# Side-chain swaps in a minibinder against a putative quinol monooxygenase

A lysine stands out at the binding site of this target, a putative quinol monooxygenase from Altererythrobacter. Its long, positively charged side chain projects from a helix among small glycine and alanine residues. A 71-residue minibinder was modelled against this helix and the neighbouring strands. Every structure and binding outcome below was computed, and nothing was measured experimentally.

Target sequence: MIIVMGYIGLPAAEQDKAMEAISALVSATRQEVGCISYSFARDLLDPDIVRISEEWASEDALKAHGQQPHMAEFGKVAATLGITARALNRYVAGDGVPI

Starting binder sequence: MTPEEALREAKRLARRVEDQAEEQGLEIKGFVSLEDNGNLSVVFMRDTLPVYYKEGTPEEVLEALRELLRR

Modelled complex:
């Protein structure tokens, strides 16, 4: 399993503009083969941070995700936003165990 | 050149940009689109985030792609 997690800096004023694009990206991504979970979330204590969390069944699923048209559509919108920071990492993980 | 010919050429150049980045250890994906107004747009993505974006006339976008290849 592959976990992707991190955040972007997106000023709160830009987040309303981005909402339709984020919703479209998340909805389409959740339909992809091998997508286990996919979320953008506002940080409760830092209003200018959007946290990103993803779980993918395989490396191949994550690679295919990077080639989807909905990624390009989001990218075009994201390029017009005032994104101030980008920090995303991928991790190879075993199956999740509830805690 | 027609918009469709320009789109085809821009996709070819974008693939070359991808190949050049891969030689430097970077995996990026380029997407080129023909817009309703006749403009081209290009975005290069690294994972979920854009690392380059340009929209303009076909000539402007083709020149931008050629400039990326000259770096």
């Amino acid at each position: 399993m592959i976990i992707v997690m991190g955040y972007i800096g997106l000023p709160a004023a830009e987040q309303d503009k981005a909402m339709e694009a984020i919703s479209a990206l998340v909805s389409a991504t959740r339909q992809e083969v091998g997508c286990i979970s996919y979320s953008f979330a506002r940080d409760l204590l830092d209003p200018d941070i959007v946290r990103i969390s993803e779980e993918w069944a395989s490396e191949d699923a994550l690679k295919a995700h990077g080639q989807q048209p909905h990624m390009a559509e989001f990218g075009k919108v994201a390029a017009t936003l005032g994104i101030t920071a980008r920090a995303l990492n991928r991790y190879v993980a075993g199956d999740g165990v509830p805690i | 050149m027609t918009p469709e010919e320009a789109l085809r050429e821009a996709k070819r150049l974008a693939r070359r940009v991808e190949d050049q980045a891969e030689e430097q250890g970077l995996e990026i994906k380029g997407f080129v689109s023909l817009e309703d107004n006749g403009n081209l747009s290009v975005v290069f993505m690294r994972d979920t985030l854009p690392v380059y974006y340009k929209e303009g006339t076909p000539e402007e976008v083709l020149e931008a792609l050629r400039e990326l290849l000259r770096r």

The starting binder presented a three-stranded sheet. Its E35 formed a salt bridge with that lysine, target K76, while its S33 and S41 hydrogen-bonded to the same residue. Binder K29 and F31 lay near target Q67, and binder V43, M45, P50 and Y53 covered the helix from M71 to A79. Binder L49 reached the target's strands. Each mutant was made from the running best and compared with it, and all swaps refer to binder residues.

## 1. T48V

T48V left the modelled interaction essentially unchanged. The loop threonine had rested against target M71, whereas the similarly sized, nonpolar valine touched target F74. Binder L49 also lost contact with target I8, and binder D47 came close to the like-charged target E54. Gains and losses may have cancelled, and the starting design remained the running best.

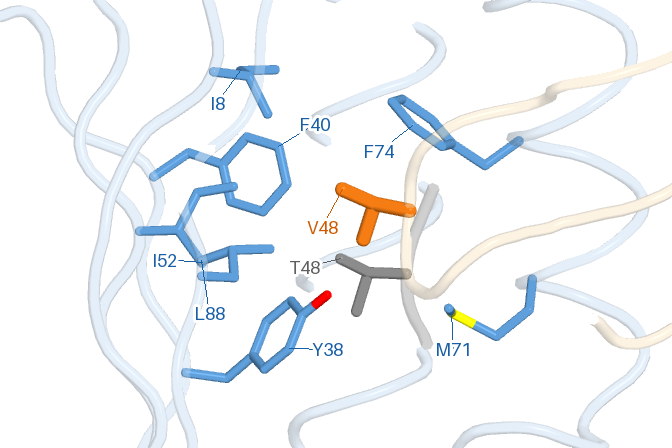
T48V near target I8, M71 and F74, with the old side chain in gray, the new one in orange and target residues in blue. In every panel, a dashed line is a polar contact in that particular model; the text follows the consensus of the predictions, so the two can differ.

## 2. E35I

With E35I, the modelled interaction got weaker. The first-strand glutamate had paired with target K76, and the mutant could not be placed reliably on the target. Isoleucine cannot form a salt bridge, so losing the charge pair was the likely cause. E35 was kept.

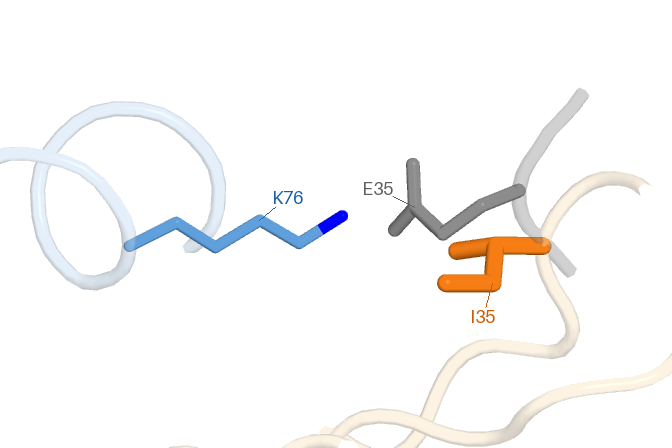
E35I beside target K76.

## 3. E27L + F31L

E27L + F31L was disfavored by the calculation. The loop residue E27 had only grazed target K63, while F31, on the first strand, had lain against target Q67, Q68 and A72. No dependable binding arrangement emerged. Removing the ring seemed the likelier cause, but the swaps were not separated, and both were dropped.

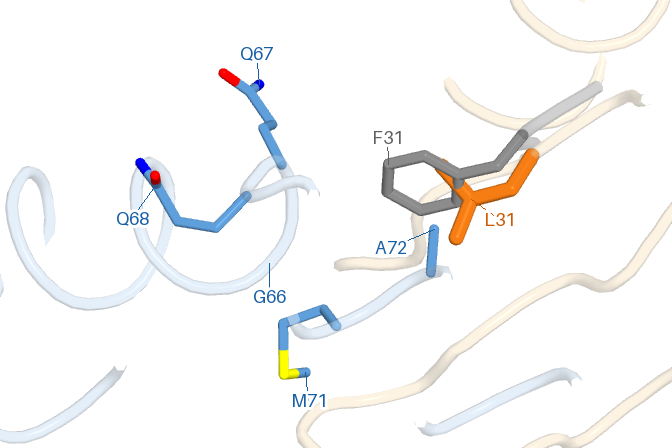
F31L among target Q67, Q68 and A72.

## 4. Y53W

Y53W weakened the modelled interaction. The third-strand tyrosine had lain against target K76 and A79, and with tryptophan the binder's position became uncertain. The larger, hydroxyl-free ring may have fitted this stretch of helix poorly. Tyrosine stayed.

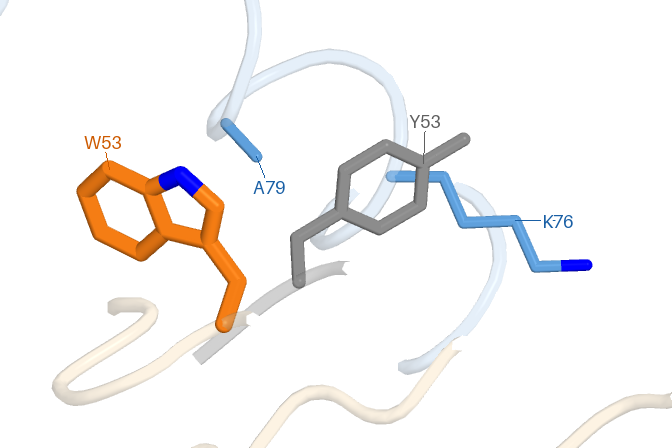
Y53W next to target K76 and A79.

## 5. T48M + P50D + V51Y

The calculation disfavored T48M + P50D + V51Y. Beforehand, T48 had touched target M71, and V51 had brushed target R86. P50, on the third strand, had nestled against target G75, A78 and A79, with a backbone hydrogen bond to R86. The mutant gave no trustworthy complex and was discarded. Placing a charge against that small, nonpolar patch could have been costly, although either enlargement might also have contributed.

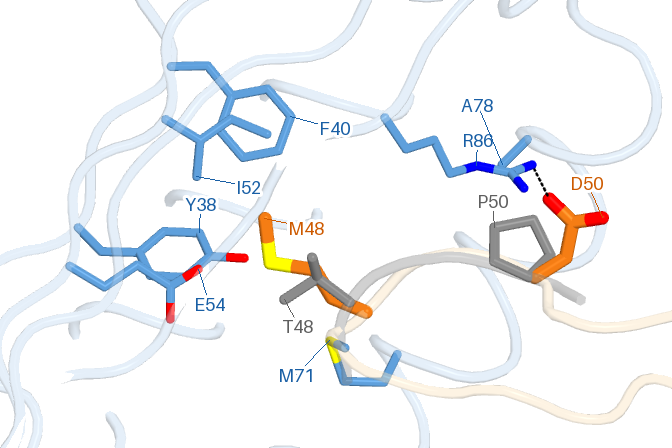
T48M + P50D with target M71, A78 and R86.

## 6. D47N + V51I + Y53R

For D47N + V51I + Y53R, the modelled interaction was weaker. D47 and V51 had made only marginal contact with target M71 and R86, respectively, whereas Y53 had covered target K76 and A79. The new binding geometry was unresolved. Arginine may have been repelled by K76, but its effect was not isolated. None of the swaps was retained.

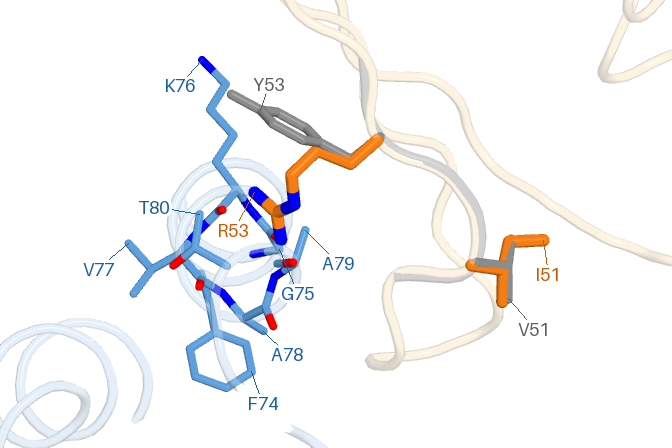
Y53R + V51I laid onto the earlier design's pose, near target G75, K76 and A79.

## 7. P50F

P50F was disfavored by the calculation. Proline had sat close against target G75, A78 and A79, and phenylalanine left the binder without a well-defined placement. Because both residues are nonpolar, the result suggested a need for proline's compact shape or its restraint on the backbone. P50 was kept.

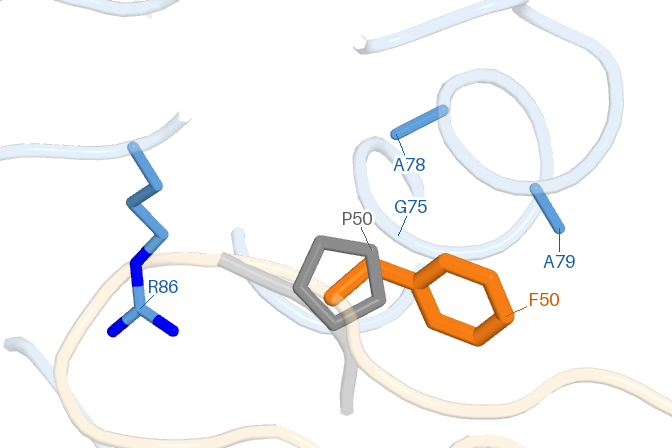
P50F against target G75, A78, A79 and R86.

## 8. P50R + Y53V

P50R + Y53V gave a weaker modelled interaction. It put a long, charged residue where proline had met target G75, A78 and A79, and shortened the side chain that had reached target K76 and A79. No reliable complex was predicted, and either swap could have been responsible. The starting design was still the running best.

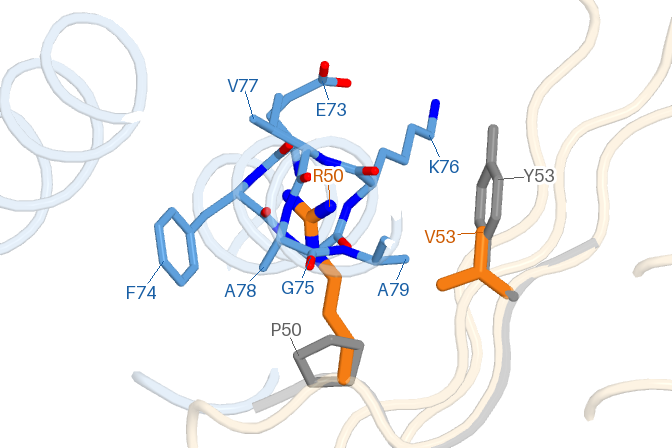
P50R + Y53V laid onto the earlier design's pose, along target G75, K76, A78 and A79.

## 9. R46D + T48V + L49I

With R46D + T48V + L49I, the modelled interaction got stronger. R46, on the second strand, had made no lasting target contact, while aspartate formed a salt bridge with target R86. V48 touched target F74 as well as M71. I49 kept leucine's contact with R86 but gave up target I8 and L88, and binder D47 approached the like-charged target E54.

T48V alone had been neutral, so the new charge pair was a plausible source of the gain, though it was never tested separately. All three swaps entered the running best.

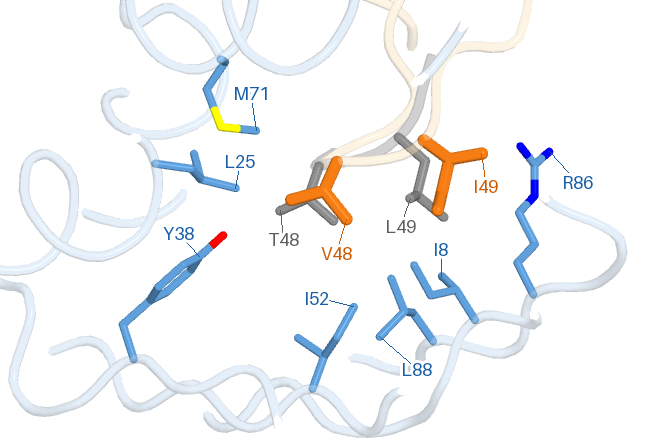
T48V + L49I among target I8, M71, R86 and L88.

## 10. F31Q

The calculation disfavored F31Q. In the running best, phenylalanine had rested on target Q67 and A72, and the glutamine mutant could not be positioned with confidence. A flexible amide probably could not replace the flat ring, a reading consistent with the earlier leucine mutant. The swap was dropped.

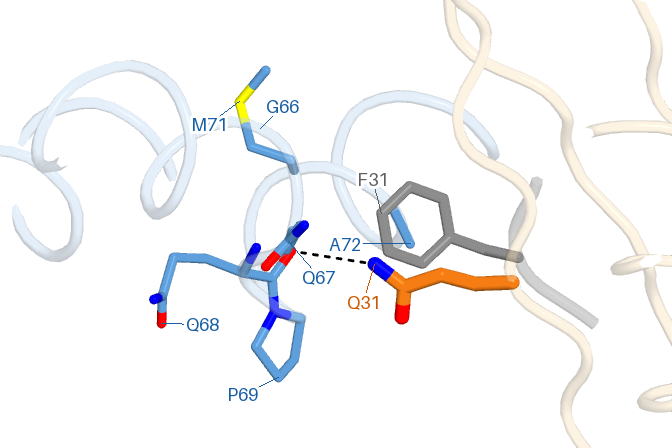
F31Q near target G66, Q67 and A72.

## 11. K29Y

K29Y strengthened the modelled interaction. Both side chains at this first-strand position lay against target Q67, and binder Y53 lost its contact with target K76. The contacts therefore did not explain the gain, although a rigid ring may have covered the glutamine better than a flexible lysine. Y29 was carried forward.

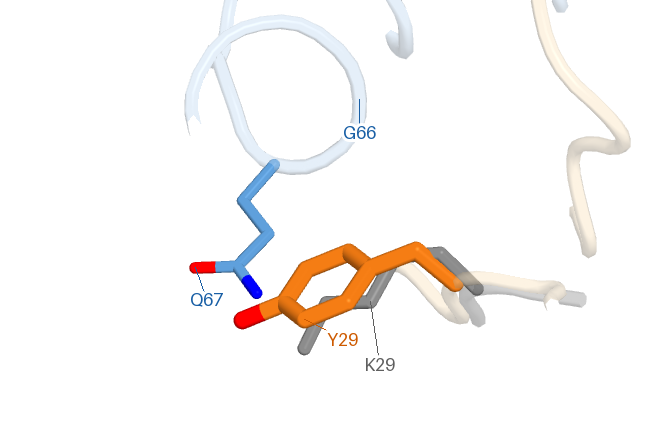
K29Y beside target G66 and Q67.

## 12. F31H

F31H was favored by the calculation. Histidine preserved phenylalanine's contacts with target Q67 and A72 and added a hydrogen bond to the backbone of target G66. Binder Y29 also reached target K63. Histidine apparently combined a flat ring, which leucine and glutamine lacked, with a well-placed polar group. This mutant became the running best.

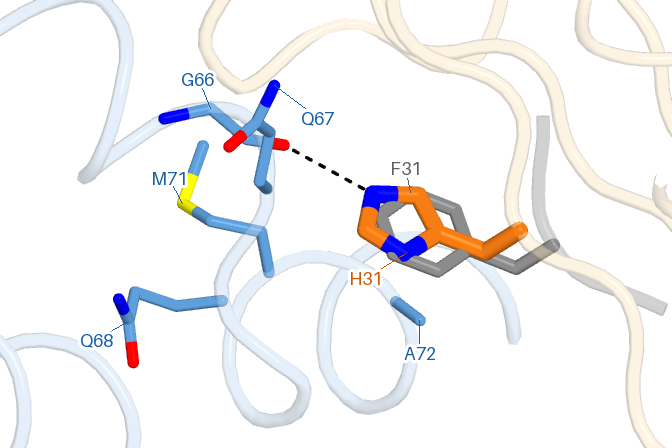
F31H with target G66, Q67 and A72.

## 13. H31M

H31M made the modelled interaction much weaker. Methionine still touched target A72 but lost both the contact with Q67 and the hydrogen bond to G66. It is neither aromatic nor a good hydrogen-bonding partner, and the result supported the inference that this position needed a ring. H31 was retained.

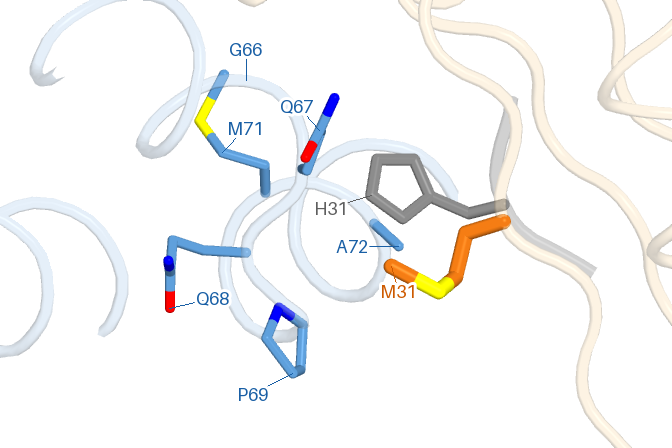
H31M facing target G66, Q67 and A72.

## 14. V51W

V51W was strongly disfavored by the calculation. Tryptophan lay against target R86, which the third-strand valine had only skimmed, and binder M45 gained contact with target M71. However, binder S33 lost its hydrogen bond to target K76, and binder V48 left target F74. The added bulk may have shifted the sheet, trading established contacts for less useful ones. Valine stayed.

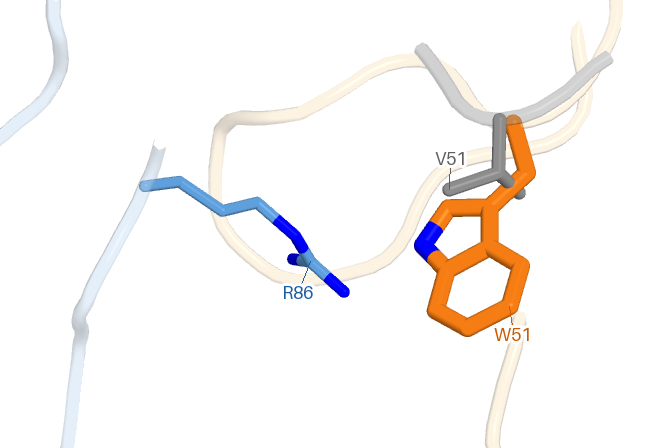
V51W against target R86.

## 15. S33I + G56V

The modelled interaction got stronger with S33I + G56V. On the first strand, serine's hydrogen bond to target K76 gave way to glancing isoleucine contacts with target A72, E73 and K76. Position 56, on the third strand, made no consistent target contact before or after. Binder M45 gained target M71, while binder S41 lost its hydrogen bond to K76 and binder V43 lost target G75.

These contacts did not account for the gain. Isoleucine and valine both favor strands and may have steadied the sheet, but neither was tested alone. Both joined the running best.

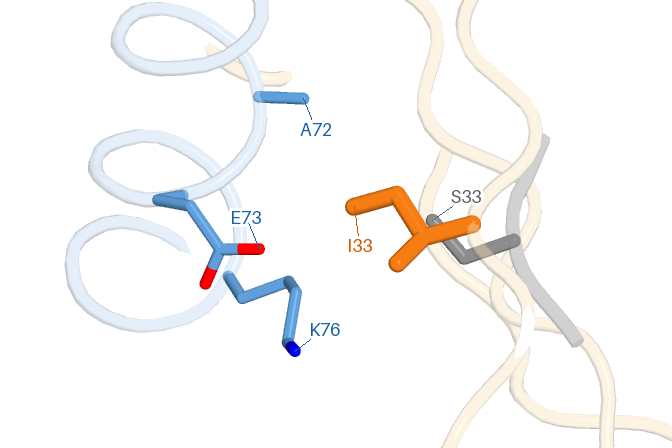
S33I near target A72, E73 and K76.

## 16. S41M + V43A + D47E

S41M + V43A + D47E left the modelled interaction far weaker. On the second strand, methionine made fuller contact with target K76 than serine had, but alanine lost valine's contacts with target A72 and K76. In the loop, glutamate gave up target L88, hydrogen-bonded to target H65 and pressed against the like-charged target E54. Binder V48 also lost target F74.

A gap at position 43 and charge repulsion at 47 were both plausible causes, and the mutant could not distinguish them. It was discarded.

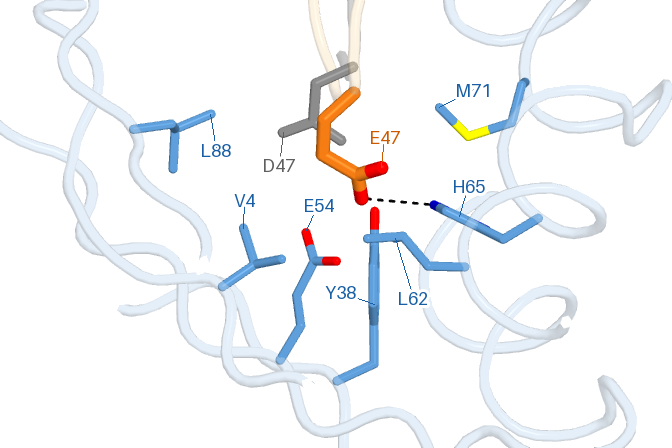
D47E among target E54, H65 and L88.

## The final design

The best design overall was mutant 15, which carried K29Y + F31H + S33I + R46D + T48V + L49I + G56V. Its modelled interaction was far stronger than that of the starting design, and its interface was predicted with confidence.

Final binder sequence: MTPEEALREAKRLARRVEDQAEEQGLEIYGHVILEDNGNLSVVFMDDVIPVYYKEVTPEEVLEALRELLRR

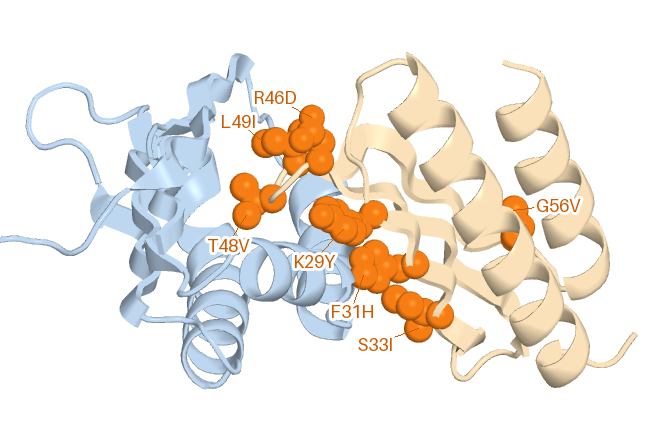
The whole final complex, with the target in pale blue, the binder in pale orange and the side chains that differ from the start as orange spheres.

## What the predictions favored

The predictions favored acidic binder residues opposite the target's basic ones. Binder E35 paired with target K76, D46 with R86 and, in the final model, E27 with R90, although only E35 was tested alone. Around target K63, G66 and Q67, flat rings were preferred: tyrosine at binder position 29 and histidine at 31, where it could also hydrogen-bond to the backbone.

Along the target helix from M71 to A79, the favored design used binder V43, M45, a compact P50 and Y53. Binder V48 met target F40 and F74, and binder I49 met target I83 and R86. The serine hydrogen bonds to target K76 appeared dispensable when the strand-favoring I33 and V56 came in together.

The calculation argued against removing the charge at binder position 35, losing the ring at 31, or adding bulk at 50, 51 or 53. On less certain evidence from combined swaps, it also argued against charge at 50, a smaller side chain at 43 and a longer acid at 47 beside target E54.